Scientist: The target is Gp8, from Caudoviricetes.

Target sequence: MQPPHGLTPEILRTYPGGHLLSKDLTQEHVDAVVATVRKLCGWHVFPVATTEYSFPWRGDPEFLVPTKRLVSVESVTCGDLSIPNEDIVFYPYGEVNLLRRVHGTPWRVARPMTVTMTHGYEDAPGLVGVIAQMLTRAFTSTGGGDGNLTVGNMSYGLSTGITPKSSEWLIIDQYRLHPV

Starting minibinder: SDPNSIYNSPKYKEEMREVKELRKQMDAELDKVLAEAKKNGEDVEKVQNAVLKEYKKKFEEIAKEFE

This is the structural model for those sequences.
């Protein structure tokens, strides 16, 4: 479950170009486009929220979590092992390091490591502007007021009517996770 | 590789090198200090925590460079 994003049609109308949004815009439309943009970015992006991330851990004391802005690490656990806070160092770009060697002893079989982390941007006004632009096009592309693309294959529907433009991709790429 | 990835940036690469070097230093100091503590019958946990506390500050200073 992605964190609540906090955008509403009312809020979006306060952004530049918000007067172009359909009067028929619903919260469901906003939620659907935000979900699409988050999927393109690979993480929730905004706002700052606390989420859990689990991955198969083999004892490597250095690992990445899926964020571009890590504010704090609340806990790190692997089965019954709870990593003391004094052993945890983290970096804003999403790297977490465990200082004690005993934590990083290699294992033959990966175990689920769970990181509870507070991360994200307080706001992302450029990305919100892109969301508003995509929403404007969704209504003009689908015949205004009849096009609700939030059912079923939303991401596929959006690709036909509201695929990000090149200029919008420049903004999306600023927030998007990149593979290592 | 993606040229826009932070993981390909000179800043990230420089930090990764610095962090890895600092970890090598910490591990070497731990090996030495813990071996001496065990030999002398000192409180191994207390000595380990002191070293970790010192190095945690150094790692956190590096982390602030990304703010």
């Amino acid at each position: 479950m992605q964190p609540p994003h906090g955008l509403t049609p009312e809020i979006l109308r306060t952004y530049p170009g918000g007067h172009l949004l359909s009067k028929d815009l619903t919260q469901e439309h906003v939620d659907a486009v935000v979900a699409t943009v988050r999927k393109l970015c690979g993480w929730h992006v905004f706002p700052v929220a606390t989420t859990e991330y689990s991955f198969p851990w083999r004892g490597d004391p250095e690992f990445l979590v899926p964020t571009k802005r890590l504010v704090s690490v609340e806990s790190v656990t692997c089965g019954d092992l709870s990593i003391p806070n004094e052993d945890i160092v983290f970096y804003p770009y999403g790297e977490v390091n465990l200082l004690r060697r005993v934590h990083g002893t290699p294992w033959r079989v990966a175990r689920p490591m769970t990181v509870t982390m507070t991360h994200g941007y307080e706001d992302a006004p450029g990305l919100v502007g892109v969301i508003a632009q995509m929403l404007t096009r969704a209504f003009t592309s689908t015949g205004g007021g009849d096009g609700n693309l939030t059912v079923g294959n939303m991401s596929y529907g959006l690709s036909t009517g509201i695929t990000p433009k090149s200029s919008e991709w420049l903004i999306i790429d600023q927030y998007r996770l990149h593979p290592v | 590789s993606d040229p826009n990835s932070i993981y390909n940036s000179p800043k990230y690469k420089e930090e990764m090198r610095e962090v890895k070097e600092l970890r090598k230093q910490m591990d070497a100091e731990l090996d030495k200090v813990l071996a001496e503590a065990k030999k002398n019958g000192e409180d191994v946990e207390k000595v380990q925590n002191a070293v970790l506390k010192e190095y945690k500050k150094k790692f956190e200073e590096i982390a602030k460079e990304f703010e």

Colleague: All structures and binding effects here are computed estimates that only experiments could confirm.

Scientist: The first variant changes binder Glu15 to Ser and Ala28 to Val, both in helix 1. Glu15 has no steady target contact, and Ala28 grazes target Arg101. Would binding stay the same?

Colleague: Yes, predicted binding is about the same. Neither new residue holds a contact, so these edits probably have little to act on. The starting design remains the reference.

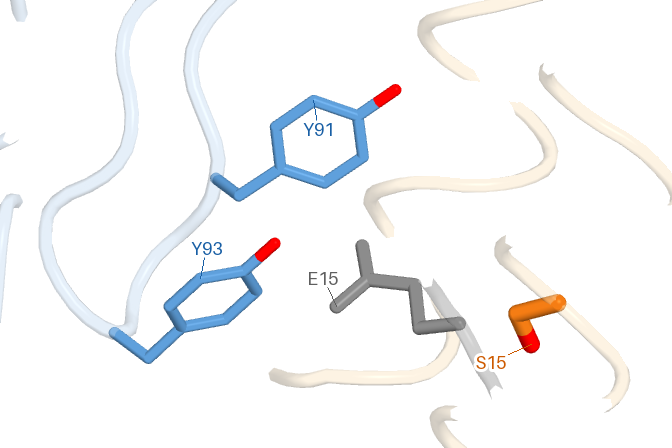
Glu15 to Ser near target Tyr91 and Tyr93, with the old side chain gray, the new one orange and target residues blue. Only one of the repeated predictions is pictured each time, with dashes for its possible hydrogen bonds; the description keeps to bonds found in a majority of the models.

Scientist: Next come Ser5 to Ala and Leu52 to Phe. Ser5 touches target His178, while Leu52, in helix 2, rests against target Leu99 and Arg100. Is it true that this variant binds more poorly?

Colleague: Yes, it is predicted to be far worse, with no reliable placement on the target. Both edits alter contacting residues, so I can't separate their effects.

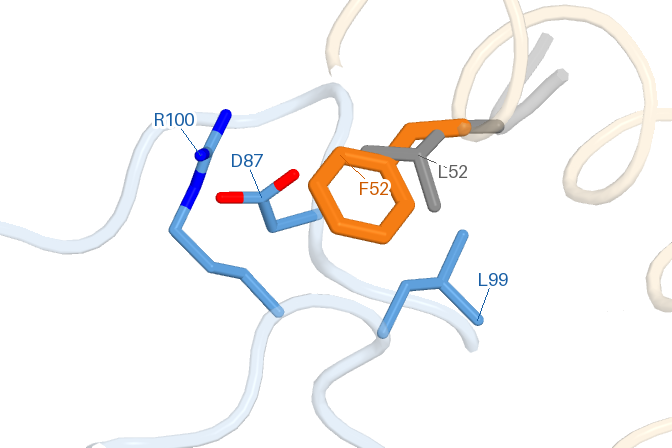
Leu52 to Phe, with target Asp87, Leu99 and Arg100.

Scientist: Binder Ala63, in helix 2, touches target Tyr91. Does Ala63 to Arg improve recognition?

Colleague: No, predicted recognition is essentially unaffected. The arginine lies along target Phe90, Tyr91 and Pro92 and hydrogen-bonds to the Phe90 backbone. But binder Arg23 loses its salt bridge to target Glu62, which may offset the gain.

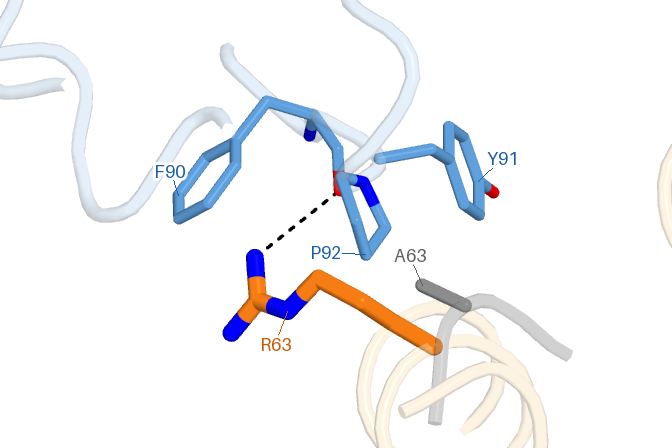
Ala63 to Arg, with target Phe90, Tyr91 and Pro92.

Scientist: Does Leu52 to Glu alone, at that contact with target Leu99 and Arg100, reduce affinity?

Colleague: Yes, predicted affinity falls sharply, and the binding mode becomes uncertain. Pairing with Arg100 might look attractive, but the leucine probably supplies a nonpolar surface for Leu99 that a carboxylate cannot replace.

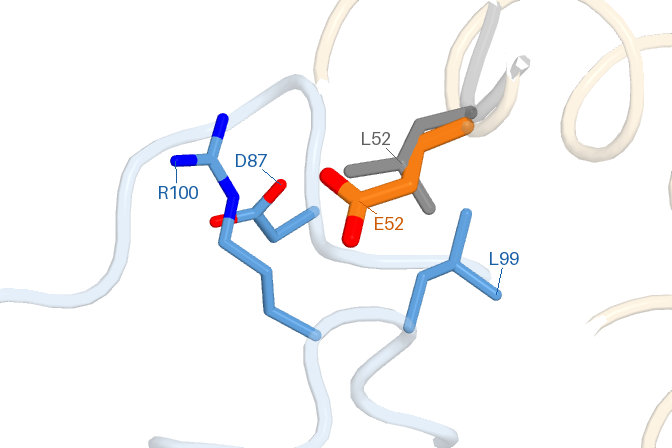
Leu52 to Glu, overlaid on the earlier pose, with target Asp87, Leu99 and Arg100.

Scientist: Binder Arg23 touches target Pro61, forms a salt bridge with Glu62 and hydrogen-bonds to the Leu98 backbone. Binder Met26 touches target Leu99. How does a variant with Arg23 to Ala and Met26 to Pro compare?

Colleague: It is predicted to bind far more weakly, without a dependable pose. Alanine cannot make arginine's polar bonds, and proline may distort helix 1. Either could be responsible.

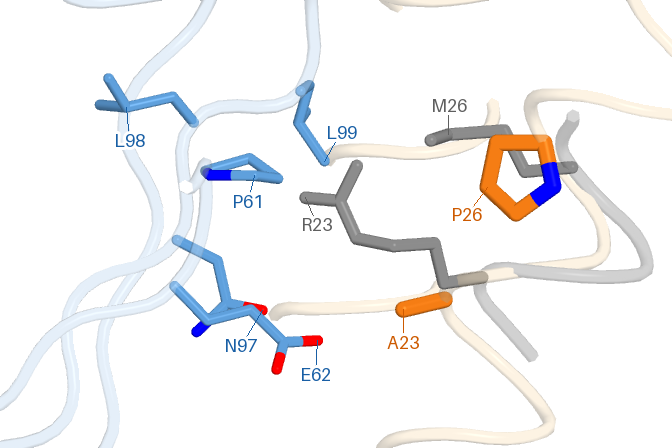
Arg23 to Ala and Met26 to Pro, with target Pro61, Glu62, Leu98 and Leu99.

Scientist: Is Ala28 to Glu with Leu52 to Tyr worth synthesizing for tighter binding? Those are the positions beside target Arg101 and against Leu99 and Arg100, respectively.

Colleague: Probably not, as predicted binding looks unchanged. Glu28 makes no lasting contact, while Tyr52 keeps both of leucine's partners. An aromatic ring can apparently fit here, and the contacts don't explain why the Phe variant fares so differently.

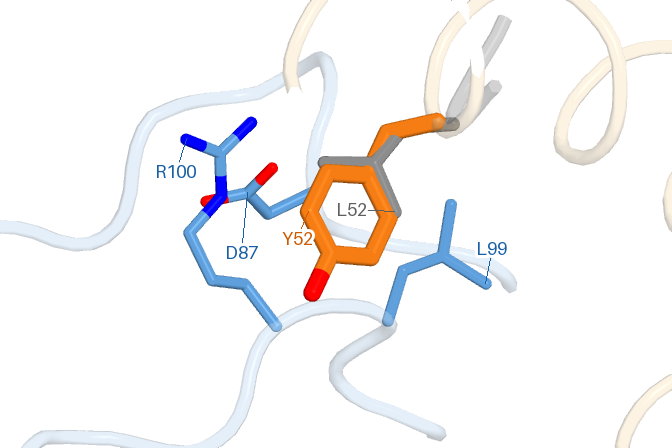
Leu52 to Tyr, with target Asp87, Leu99 and Arg100.

Scientist: Binder Asn4 has no steady contact. Lys56, in helix 2, hydrogen-bonds to the backbone of target Asn85 and Ile88 and touches Glu86 and Leu99. With Asn4 to Thr and Lys56 to Tyr, would binding stay the same?

Colleague: No, it is predicted to drop greatly, leaving no convincing pose. I suspect position 56, since lysine's flexible, charged tip suits backbone carbonyls in a way tyrosine cannot copy, but that edit isn't isolated.

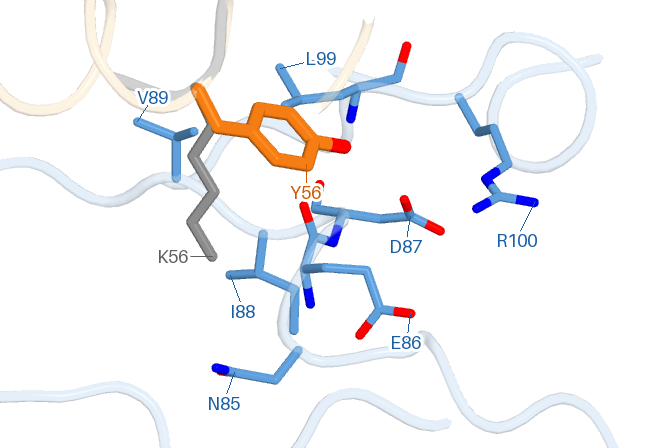
Lys56 to Tyr, overlaid on the earlier pose, with target Asn85, Glu86, Ile88 and Leu99.

Scientist: Take Glu15 to Asp, at a position without steady contact, and Leu52 to Trp, against target Leu99 and Arg100. Am I right to suspect poorer binding?

Colleague: Yes, the prediction is far worse, and the placement is unreliable. Tryptophan's double ring may fit badly where tyrosine is tolerated, though aspartate could also weaken helix 1.

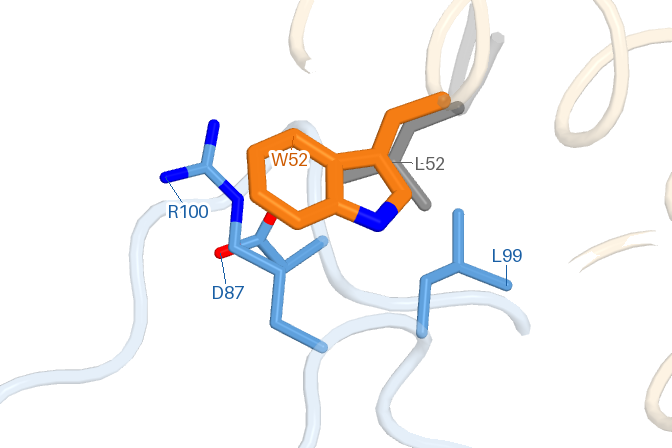
Leu52 to Trp, with target Asp87, Leu99 and Arg100.

Scientist: Binder Asp27, in helix 1, lies against target Arg101, making a salt bridge and a hydrogen bond involving the backbone. Does Asp27 to Leu improve recognition?

Colleague: No, predicted recognition worsens greatly, with no trustworthy pose. This lone edit removes the negative charge facing Arg101, which suggests that the pairing helps hold this design in place.

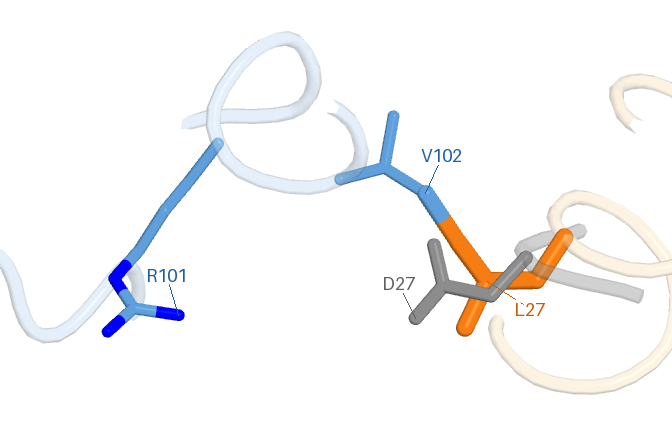
Asp27 to Leu, with target Arg101 and Val102.

Scientist: Do Lys56 to Ser and Ala63 to Ser reduce affinity? The lysine bonds to the backbone of target Asn85 and Ile88, and the alanine touches Tyr91.

Colleague: Yes, predicted affinity drops steeply, and the pose is again uncertain. Serine is probably too short to replace lysine's bonds. Both variants lacking Lys56 fare badly, although each carries a second edit.

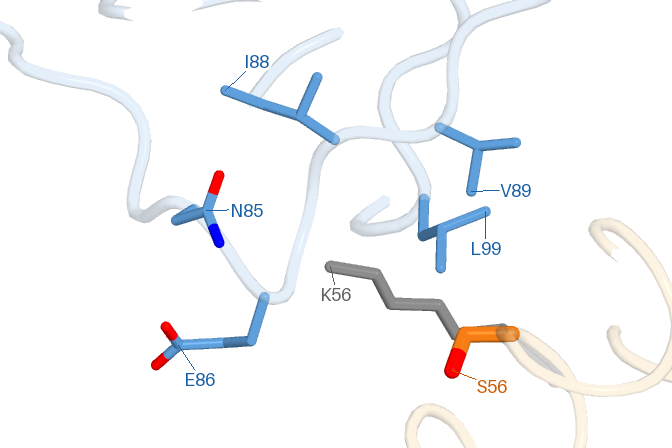
Lys56 to Ser, overlaid on the earlier pose, with target Asn85, Glu86, Ile88 and Leu99.

Scientist: Now Glu15 to Met and Asn49 to Thr. Glu15 holds no contact, while Asn49, in helix 2, hydrogen-bonds to target Arg100. How does this variant compare?

Colleague: It is predicted to bind more tightly and becomes the reference, carrying both edits forward. Met15 meets target Tyr91, while Thr49 only brushes Arg100. Binder Tyr7 and Tyr12 gain hydrogen bonds to the target's Tyr93 backbone and Glu95, respectively, though binder Phe66 loses its contacts. Methionine against an aromatic ring is a plausible cause, but the edits come together.

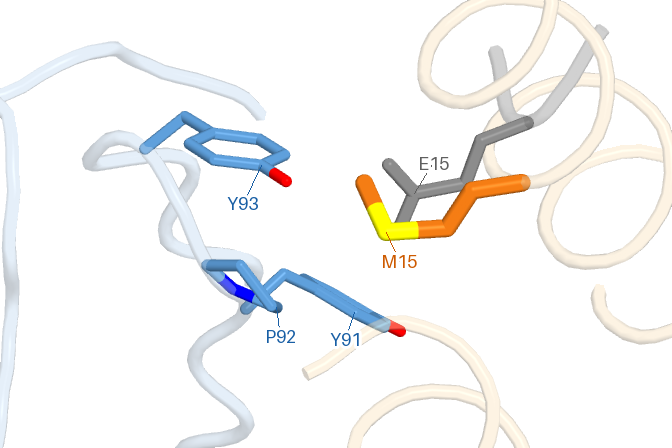
Glu15 to Met, with target Tyr91, Pro92 and Tyr93.

Scientist: Binder Asp2, in the opening loop, touches and hydrogen-bonds to target His178. Is Asp2 to Leu worth making?

Colleague: Likely yes. Predicted binding improves, and this becomes the reference. Leu2 has no steady contact itself, and binder Tyr7 loses its hold on target Tyr93 and Val180. However, binder Tyr12 now reaches target Leu64, Met15 reaches Tyr93, and Phe59 reaches Tyr91. The benefit may be indirect, through a shift in how the helices sit.

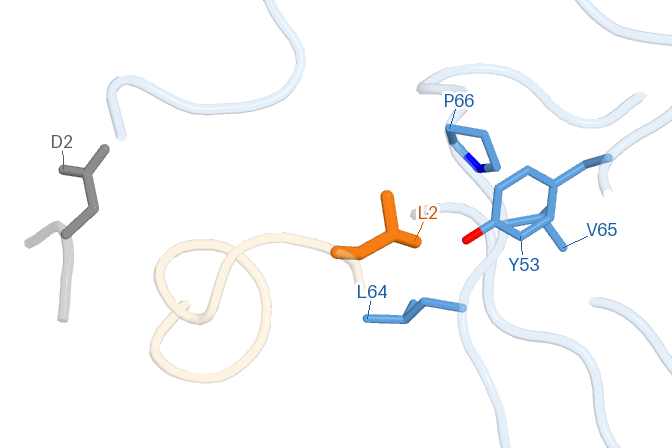
Asp2 to Leu, with the old binder overlaid on the new pose, near target Tyr53, Leu64, Val65 and Pro66.

Scientist: Binder Phe59, in helix 2, sits against target Val89, Tyr91 and Leu99. If Phe59 to Tyr were the only difference, would binding stay the same?

Colleague: No, it is predicted to decrease. Tyr59 keeps Val89 and Leu99 but loses Tyr91. The added hydroxyl probably suits this largely nonpolar patch poorly.

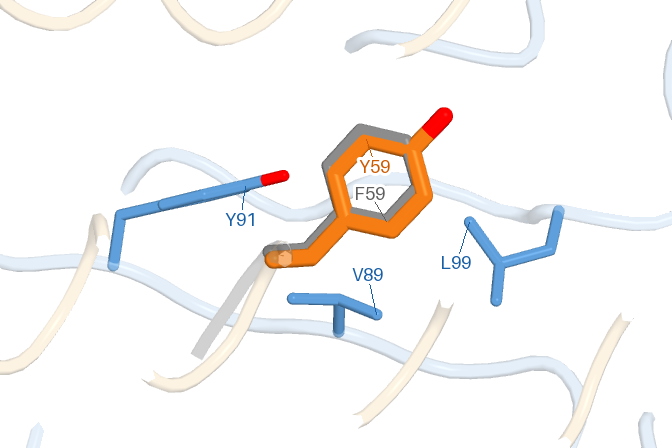
Phe59 to Tyr, with target Val89, Tyr91 and Leu99.

Scientist: What about Phe59 to Trp at that same patch, together with Pro3 to Asp, where the proline grazes target His178? Is binding poorer?

Colleague: Yes, it is predicted to be much poorer. Asp3 has no steady contact. Trp59 keeps Val89 and Leu99 and gains a hydrogen bond to target Asn97, but it too loses Tyr91. Helix 2 picks up other contacts, while binder Tyr12 loses target Leu64 and Glu95, and Met15 loses Tyr93. The larger ring may displace the binder, though Asp3 could contribute.

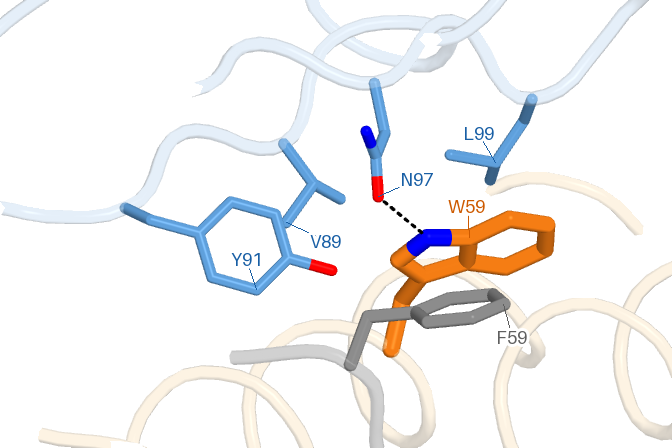
Phe59 to Trp, with target Val89, Tyr91, Asn97 and Leu99.

Scientist: Binder Lys20, in helix 1, forms a salt bridge with target Glu62, and Gln48, in helix 2, just brushes target Arg100. Do Lys20 to Arg and Gln48 to Glu improve recognition?

Colleague: Yes, predicted recognition improves, and both edits enter the reference. Arg20 keeps the bridge and also lies against Glu62, while Glu48 forms a bridge to Arg100. Binder Arg23 and Glu45 lose their bridges to those same partners. The new pairings may be better placed, but neither edit can take the credit alone.

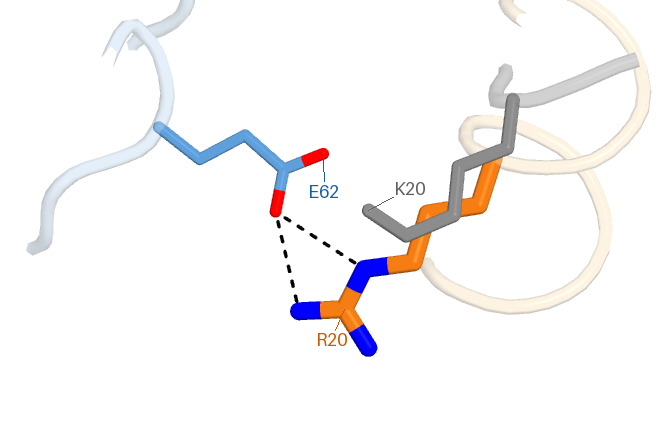
Lys20 to Arg, with target Glu62.

Scientist: In this reference, binder Ser5 has no steady contact, and Glu67, at the chain's end, lightly touches target Pro92. Do Ser5 to Val and Glu67 to Ala reduce affinity?

Colleague: No, predicted affinity seems steady, so the reference stays. Val5 meets target His178, and Ala67 still skims Pro92. Binder Leu2 gains target Pro66 and Leu177, and Ile6 gains Leu64, but these contacts near the binder's tip apparently add little.

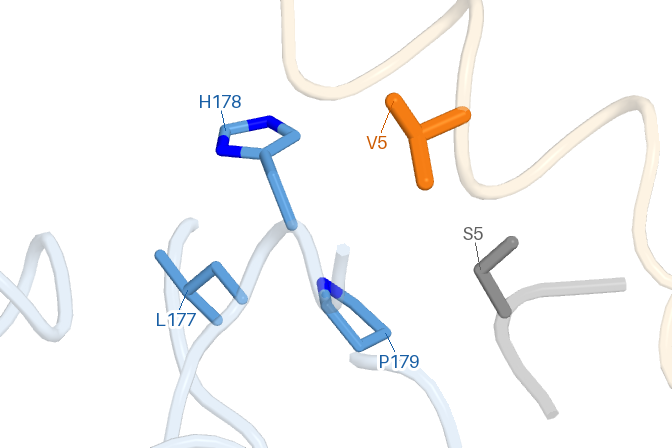
Ser5 to Val, with the old binder overlaid on the new pose, near target Leu177, His178 and Pro179.

Scientist: Which design is best overall?

Colleague: The one combining Asp2 to Leu, Glu15 to Met, Lys20 to Arg, Gln48 to Glu and Asn49 to Thr. It is predicted to bind far better than the start, with a confidently modelled interface.

Final sequence: SLPNSIYNSPKYKEMMREVRELRKQMDAELDKVLAEAKKNGEDVEKVETAVLKEYKKKFEEIAKEFE

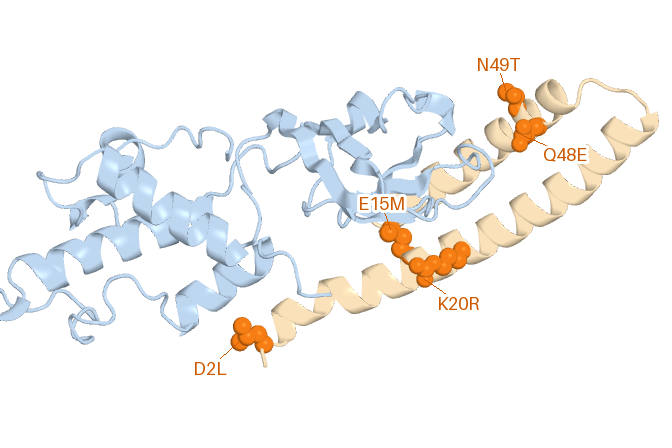
The whole final complex, with the target pale blue, the binder pale orange and side chains that differ from the start as orange spheres.

Scientist: What does this target want from a binder?

Colleague: The predictions favor nonpolar cover over target Val89, Tyr91 and Leu99, supplied by binder Met15, Val19, Leu52, Phe59 and Ala63. Binder Tyr12 and Met16 extend the interface to target Glu95. Position 59 does best with phenylalanine, while 52 appears to accept tyrosine as well as leucine.

Around that patch, they favor well-placed charges: binder Arg20 against target Glu62, Glu48 against Arg100, and the long basic side chains of Arg23 and Lys56 reaching the target's backbone. Asp27 also looks worth keeping, although its contact with Arg101 is not a steady part of the final interface.

They argue against glutamate at 52, leucine at 27 and tyrosine at 59. Less certainly, because those edits come in pairs, they also disfavor phenylalanine or tryptophan at 52, tryptophan at 59, proline within helix 1, and replacing Arg23 or Lys56.